# Tuning a nanobody against a SnoaL-like domain-containing protein

Our target is a SnoaL-like domain-containing protein.

Target sequence: MASALPKPIAAYVEANAQLDVDGMLKPFAADAVLSDNGKRHEGHAELRTLFEDEVIAVKAIFTPDAVRHEDGQVVVEGPAHGDFKGSPIRFTYRFTLENDAIKALEITL

Starting nanobody: QLQLVESGGGLVQAGGSMRLSCAASGTISKYDMGWHRQAPGKQRELVARIDRGGTEYDDSVKGRFTISRDNTKNTVYLQMNSLKVEDTAVYYCAAEKEKLFEPPSDDPDYWGQGTQVTVSS

Modelled complex:
């Protein structure tokens, strides 16, 4: 399953499984944008705050089980497990890649 | 910067019904909303919560209270039915910024000033 992921996405997934914020950030372009329910986080400083405060704090780990390419995006689905309400919850991550880095990530339920 | 103002409290006989309203000064669509209450001599406790994943109720009010929201009016409601004397408390509206993954404990960012609900036998 993980062998079907482009390198930057696989790197993000592996770092998230280790709760490694530095590793989670590294695949993102310096000006990358993450969108969660319309809430925008831009650049590594804001992404680090998001990951520390909302991912690491509850030990949330996203485990991909489906990958497809759609409209120039890599769409990755799977459960996230952690110390959060309703765990596990199935998420859809829509990655936009540029120059082998994550340029944008849109997260939906 | 979000301001919350509760209304609808007052005196009600046991077995009666009451609806509380919470008017927000801004858009609430990106907030988890909740009602808490504080009875005399007790700690403030969560009564009901509504977020993007659904609703949650304290066991003492399940089946009797219903939380709802109207994002177009930036208003949250608490419908209280079959009221009991032990429901007597100051009821507070609370807002917490929506998170990617919601922690199990509540940590509201904004609170209203509260509205008194008194249930007489």
């Amino acid at each position: 399953m993980a062998s079907a992921l482009p390198k930057p996405i696989a790197a993000y997934v592996e770092a998230n499984a280790q709760l490694d914020v530095d590793g989670m950030l590294k695949p993102f372009a310096a000006d990358a944008v993450l969108s969660d329910n319309g809430k925008r986080h831009e650049g590594h400083a804001e992404l680090r705050t998001l990951f520390e405060d909302e991912v690491i704090a509850v030990k949330a780990i996203f485990t991909p089980d489906a990958v497809r390419h759609e409209d120039g995006q890599v769409v990755v689905e799977g459960p996230a497990h952690g110390d959060f309400k309703g765990s596990p919850i199935r998420f859809t991550y829509r990655f936009t890649l540029e120059n082998d880095a994550i340029k944008a990530l849109e997260i939906t339920l | 910067q979000l301001q919350l103002v509760e209304s609808g409290g007052g005196l009600v006989q046991a077995g009666g019904s009451m609806r509380l309203s919470c008017a927000a000064s801004g858009t609430i669509s990106k907030y988890d909303m909740g009602w808490h209450r504080q009875a005399p001599g007790k700690q403030r406790e969560l009564v009901a919560r509504i977020d993007r994943g659904g609703t949650e109720y304290d066991d003492s009010v399940k089946g009797r209270f219903t939380i709802s929201r109207d994002n177009t009016k930036n208003t949250v409601y608490l419908q209280m039915n079959s009221l009991k004397v032990e429901d007597t408390a100051v009821y507070y509206c609370a807002a917490e910024k929506e998170k990617l993954f919601e922690p199990p404990s509540d940590d509201p960012d904004y609170w209203g000033q509260g509205t008194q609900v008194t249930v007489s036998s």

Every structure and outcome here is a computed prediction, untested by experiment.

## Around the target's Lys85 and Lys39

We begin with E102Q+S105E, numbering sequentially along each chain. Both sit in the binder's CDR3 loop. Glu102 rests against the target's Lys85, their backbones hydrogen bonded, while Ser105 has no lasting contact. Swapping in these changes leaves the nanobody a stronger predicted binder, and this becomes the reference, our best design so far. Gln102 keeps the same contacts and Glu105 gains none, so the contacts don't explain the gain.

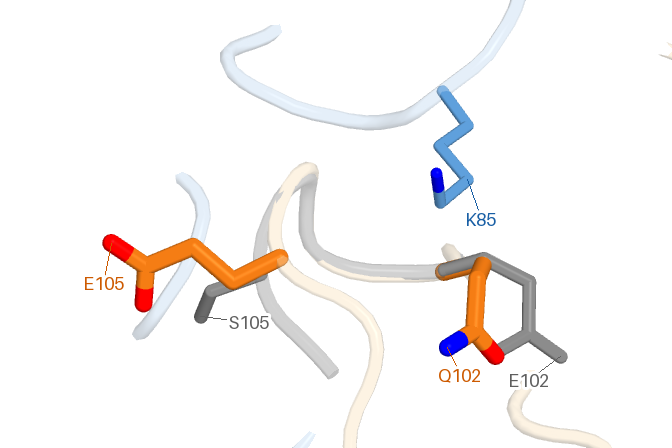
E102Q+S105E beside target Lys85, with old side chains gray, new ones orange and target residues blue. Throughout, dashed lines are the polar contacts of just the one model drawn; the discussion ignores those that don't recur across predictions.

Next comes E98T+P103E. The binder's Glu98 hydrogen bonds to target Asn37 and forms a salt bridge with Lys39, while Pro103 leans on Val58 in a target helix. Swap in this pair and the nanobody ends up a far weaker predicted binder. It has no reliable placement, perhaps because threonine cannot keep the salt bridge and glutamate suits a nonpolar neighbor poorly.

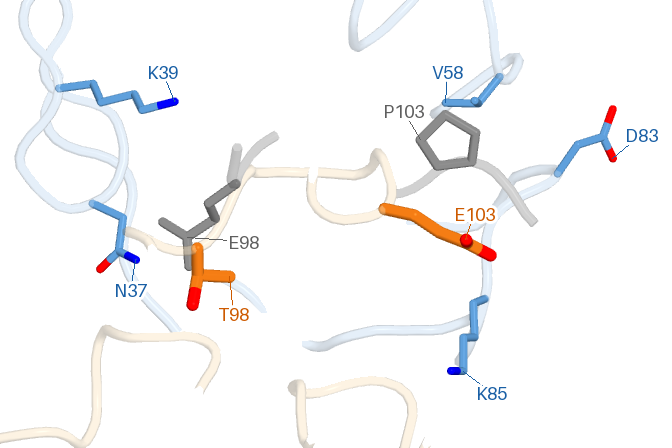
E98T+P103E with target Asn37, Lys39 and Val58.

Back at the reference, E98Q+Q102W alters that same glutamate and the glutamine lying against target Lys85. Here is the call: predicted binding is sharply down. Again no dependable pose emerges. Glutamine keeps the size of Glu98 without its charge, which may matter, but the bulky tryptophan could equally be responsible.

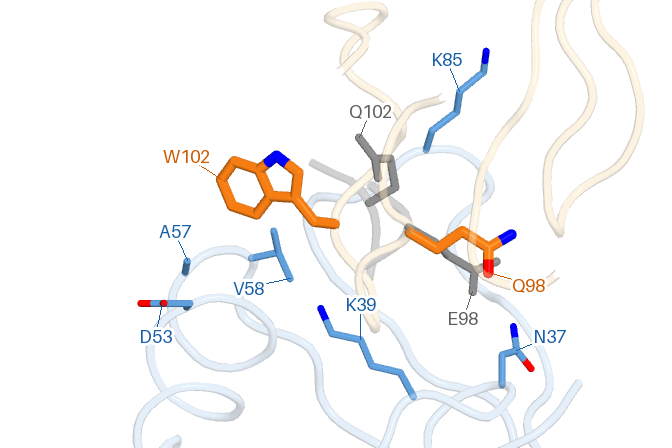
E98Q+Q102W with target Asn37, Lys39, Val58 and Lys85.

## The hydrophobic pocket and its rim

Now consider R52F+L100W+F101L. Arg52, in CDR2, pairs with target Asp36 and touches Leu109. The binder's Leu100 lies against target Asp36 and Ile107, with a backbone hydrogen bond to Glu54. Its neighbor Phe101 sits in a target pocket of Val55, Val58, Ala60, Ala80, Phe84 and Phe91.

With these changes applied, binding is predicted to be greatly reduced. The pose is too uncertain to read, but losing a salt bridge while resizing adjacent hydrophobic side chains plausibly spoils the fit.

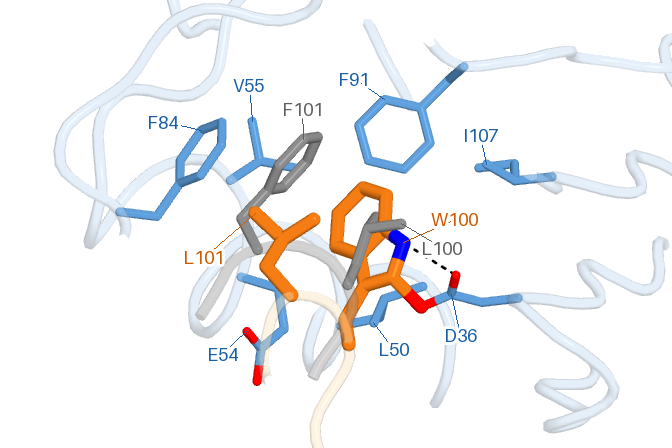
L100W+F101L among target Asp36, Glu54, Val55, Phe84, Phe91 and Ile107.

K99H+F101M replaces the pocket phenylalanine along with the binder's Lys99, which rests on target Glu54. For this variant, the computed strength of binding shrinks dramatically, and no clear pose is found. Methionine is hydrophobic, but its flexible chain may be a poor substitute for a flat ring. We can't separate that from the histidine's effect.

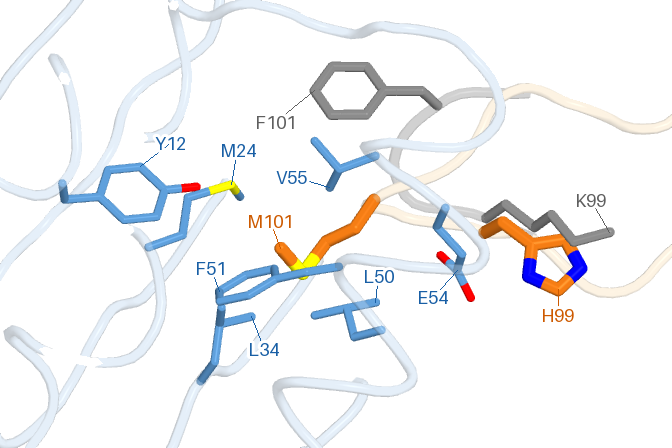
K99H+F101M laid onto the reference pose, with target Leu34, Leu50, Glu54 and Val55.

The next step is K30N+K99G+Q102I. Lys30, in CDR1, touches target Lys39, while Lys99 and Gln102 meet target Glu54 and Lys85. If you make these changes, predicted binding goes down a long way.

The nanobody shifts. Ile102 preserves the contacts with Lys85, but Asn30 and Gly99 only graze the target, and packing against target Val58, Ile107 and Leu109 disappears. Glycine's flexibility may loosen the loop.

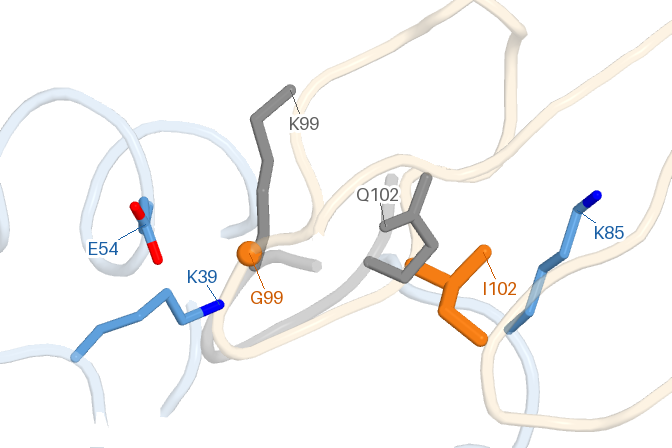
K99G+Q102I with target Lys39, Glu54 and Lys85.

What about R49Y+L100E? Arg49, in CDR2, touches target Lys85 despite their like charges, and Leu100 lies against target Asp36 and Ile107. Swapping in this pair is expected to leave a much weaker binder.

Tyr49 has no lasting contact, and the pose moves. Glu100 now forms a salt bridge with target Arg40, while the binder's Glu56 loses its bridge to Lys85. Repulsion from Asp36 may drive the move. Notice that a new salt bridge need not mean a better interface.

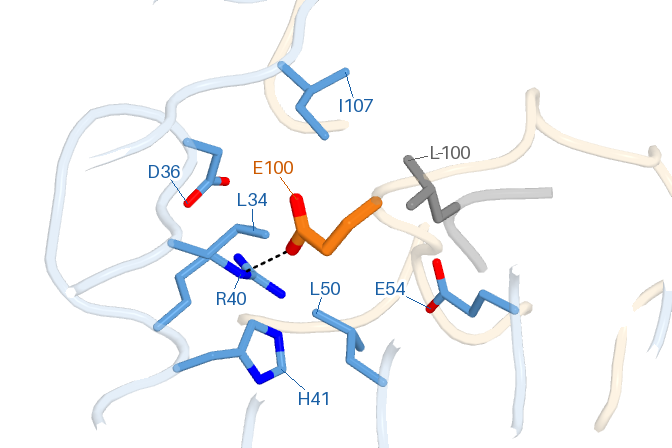
L100E with target Leu34, Asp36, Arg40, His41 and Ile107.

## The target loops at Asp83 to Lys85 and Asn37

Still on the reference from step one, we try E98Y+P103W+D106W. Glu98 engages target Asn37 and Lys39, Pro103 touches target Val58, and Asp106 forms a salt bridge with target Lys85. Swap in these aromatics and the nanobody ends up far weaker in the prediction, with no settled position. Presumably the large rings fit badly or cannot replace the lost charge pairs.

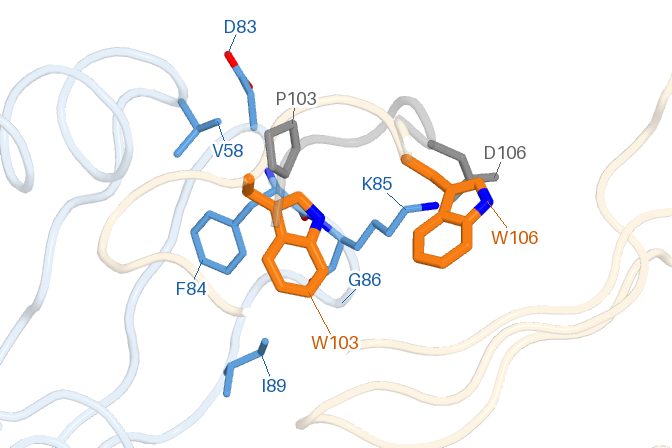
P103W+D106W laid onto the reference pose, with target Val58, Asp83, Phe84 and Lys85.

Now take K30N+D32N+P104L. In CDR1, Lys30 rests on target Lys39 and Asp32 has no regular partner. In CDR3, Pro104 makes a backbone hydrogen bond to target Lys85. Here is the call: predicted binding is up, and this becomes the reference.

Leu104 keeps that hydrogen bond and adds packing against target Asp83, Phe84 and Lys85. Asn30 still touches target Lys39 and now hydrogen bonds to the backbone of Asn37, which it did not do in the shifted pose of step six. The binder's Glu98 gains a backbone hydrogen bond to Lys39, and Asn32 remains without a partner. Both the packing and the hydrogen bonds probably help, though no single change can claim the credit.

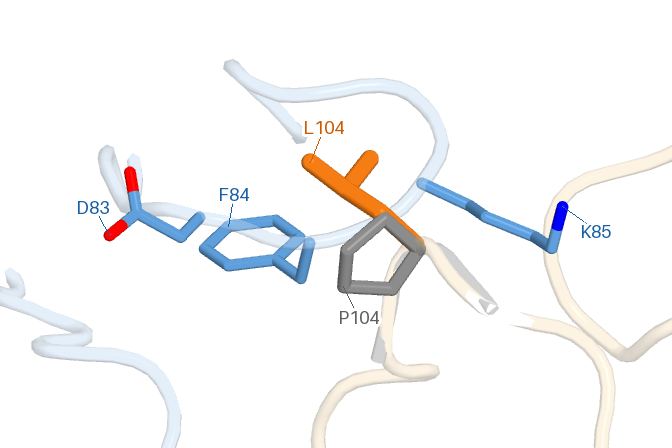
P104L beside target Asp83, Phe84 and Lys85.

From here we make R49E+E98D+L104V. Arg49 touches target Lys85, Glu98 holds target Asn37 and Lys39, and Leu104 covers target Asp83 through Lys85. With these applied, modelled binding is reduced.

Asp98 keeps the polar contacts but no longer packs against Asn37. Val104 reaches only Phe84, Glu49 scarcely meets Lys85, and the binder loses its Asn30 hydrogen bond and Glu56 salt bridge. The shorter side chains may simply fit less closely.

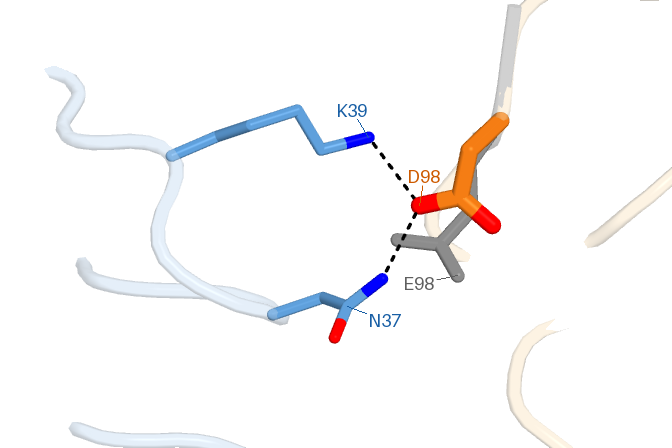
E98D beside target Asn37 and Lys39.

## Where CDR2 and CDR3 meet the target

We return to the reference for R52K+E56R+L100N. Arg52 pairs with target Asp36, Glu56 pairs with target Lys85, and Leu100 lies on target Asp36 and Ile107. For this variant, predicted binding strength shrinks severely. No trustworthy pose remains. Arg56 might repel Lys85, and asparagine is probably a poor stand-in for leucine's nonpolar surface.

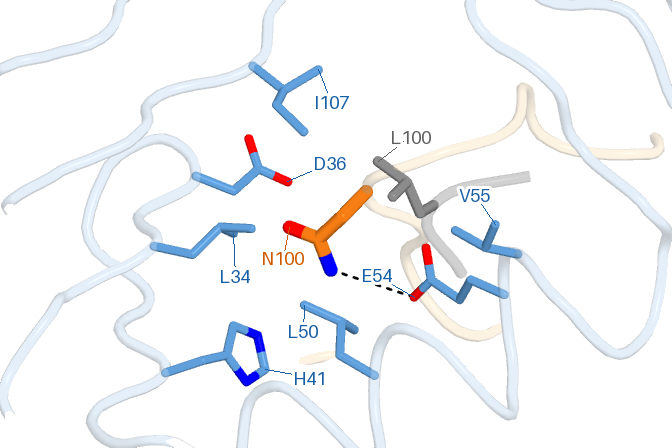
L100N with target Asp36, Glu54, Val55 and Ile107.

N30K+Q102E+L104P restores the starting residues at these positions. Asn30 currently contacts target Asn37 and Lys39, while Gln102 and Leu104 hold the target's Lys85 loop. If you make these changes, expected binding goes down steeply.

The placement becomes uncertain, plausibly through loss of the asparagine's hydrogen bond and the leucine's packing. Yet this variant differs from the start only by D32N+S105E, and the start has a defined interface, so contacts don't explain everything.

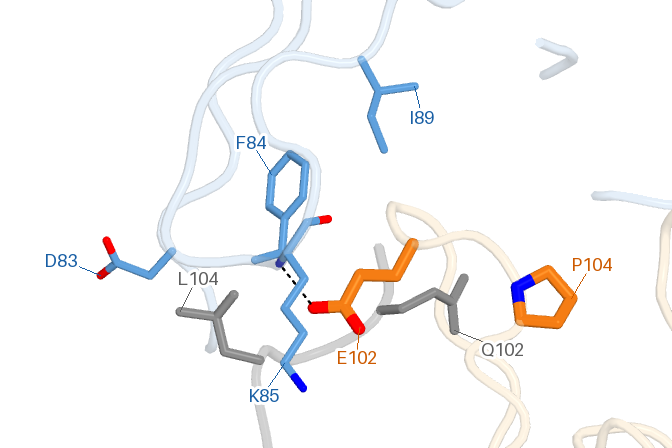
Q102E+L104P with target Asp83, Phe84, Lys85 and Ile89.

Next is G53L+E56Y+L104P. Gly53, in CDR2, just brushes target Leu109, while Glu56 and Leu104 both engage target Lys85. Swapping these in leaves a much weaker predicted binder, with no convincing pose. A likely cost is giving up charge pairing and packing on the same target loop.

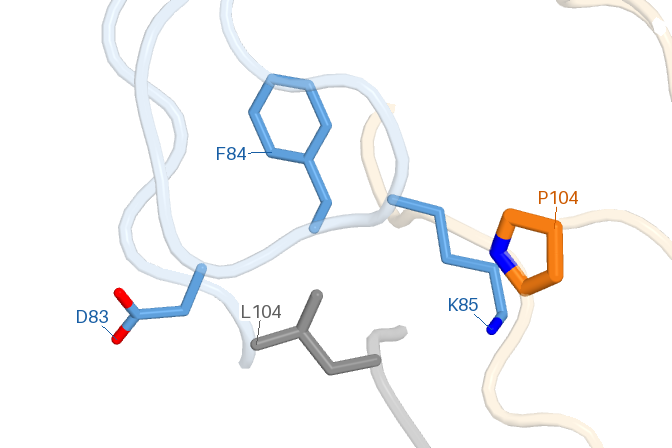
L104P laid onto the reference pose, with target Asp83, Phe84 and Lys85.

## The target helix at Val58 and nearby loops

L100P+P103Y changes both sides of the binder's Phe101. Leu100 has its backbone hydrogen bond to target Glu54, and Pro103 sits on target Val58. Swap in this pair and the nanobody ends up, by prediction, a far weaker binder. We get no reliable contacts to inspect. Proline lacks a backbone NH and restricts the chain, so Pro100 may disrupt that bond, though the tyrosine could also hurt.

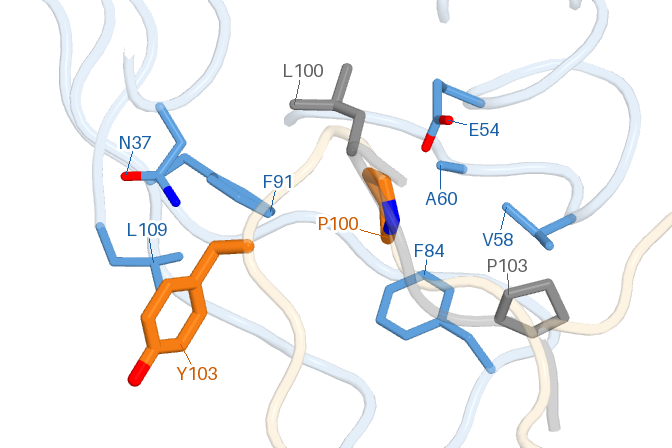
L100P+P103Y with target Glu54, Val58, Phe84 and Phe91.

Then we have N30Q+P103L. Asn30 bonds to the backbone of target Asn37 and touches Lys39, and Pro103 meets target Val58. Here is the call: computed binding is far down.

Gln30 still touches Lys39 but loses the hydrogen bond, and Leu103 finds no stable contact. The binder's Glu56 salt bridge and Gln102 contacts with Lys85 also vanish. Perhaps Pro103 shapes CDR3 for its neighbors, although it is never changed alone.

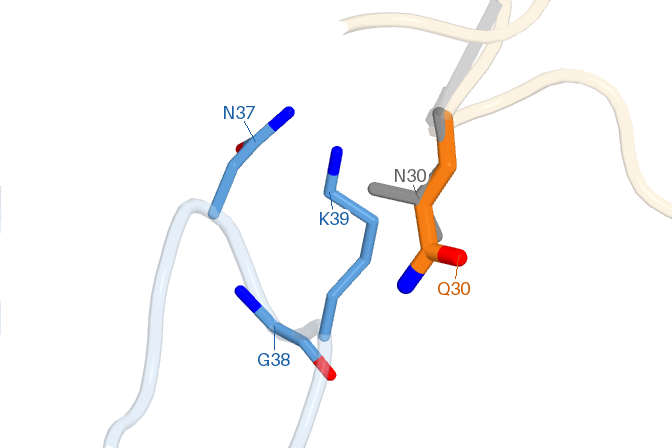
N30Q with target Asn37, Gly38 and Lys39.

Now try G53L+L104S+D106N. Gly53 skims target Leu109, Leu104 lies along target Asp83 through Lys85, and Asp106 pairs with that lysine. With these applied, predicted binding is reduced, so the reference stands.

Leu53 reaches target Ile89, but Ser104 hardly meets the loop and Asn106 loses steady contact. The binder's Asn30 hydrogen bond and Glu98 salt bridge go too. The new packing apparently cannot repay those losses.

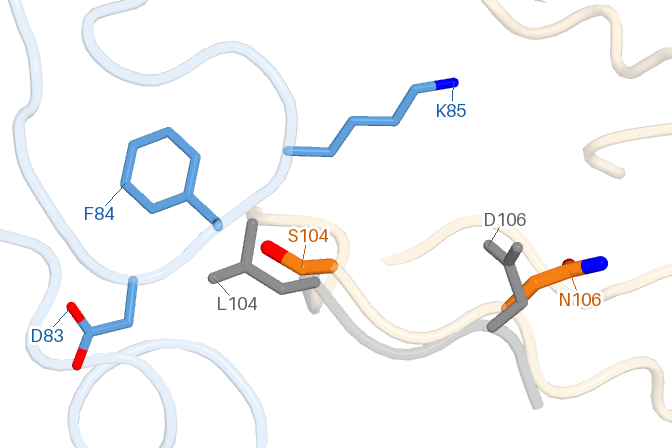
L104S+D106N beside target Asp83, Phe84 and Lys85.

## The whole interface

The best design comes from step nine and carries K30N+D32N+E102Q+P104L+S105E. It is predicted to bind far better than the start, with a confidently modelled interface.

Final sequence: QLQLVESGGGLVQAGGSMRLSCAASGTISNYNMGWHRQAPGKQRELVARIDRGGTEYDDSVKGRFTISRDNTKNTVYLQMNSLKVEDTAVYYCAAEKEKLFQPLEDDPDYWGQGTQVTVSS

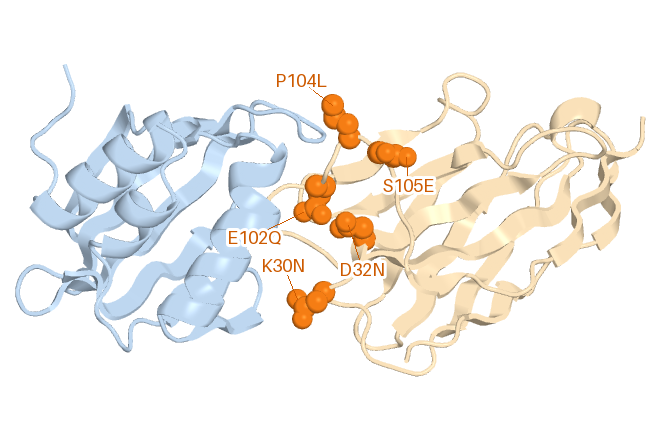
The final complex, with the target pale blue, the binder pale orange and side chains that differ from the start as orange spheres.

So what does this target want? Every step combines changes, so our reading of each position is an inference. The predictions favor a hydrophobic center in CDR3, with aromatic Phe101 in the pocket and Leu100 beside it. They favor Pro103 against target Val58, and a nonpolar side chain with leucine's reach at 104, along target Asp83 through Lys85.

Around that center, they favor complementary charges: binder Glu98 for target Lys39, binder Arg52 for target Asp36, and binder Glu56 and Asp106 for target Lys85. Hydrogen bonds from binder Asn30 and the backbone of Gln102 complete the fit.

They disfavor combinations that replace the pocket ring, put a polar residue or proline at 100, replace Pro103, shorten Leu104 or remove those acidic partners. Above all, they favor adding contacts while keeping the existing ones in place.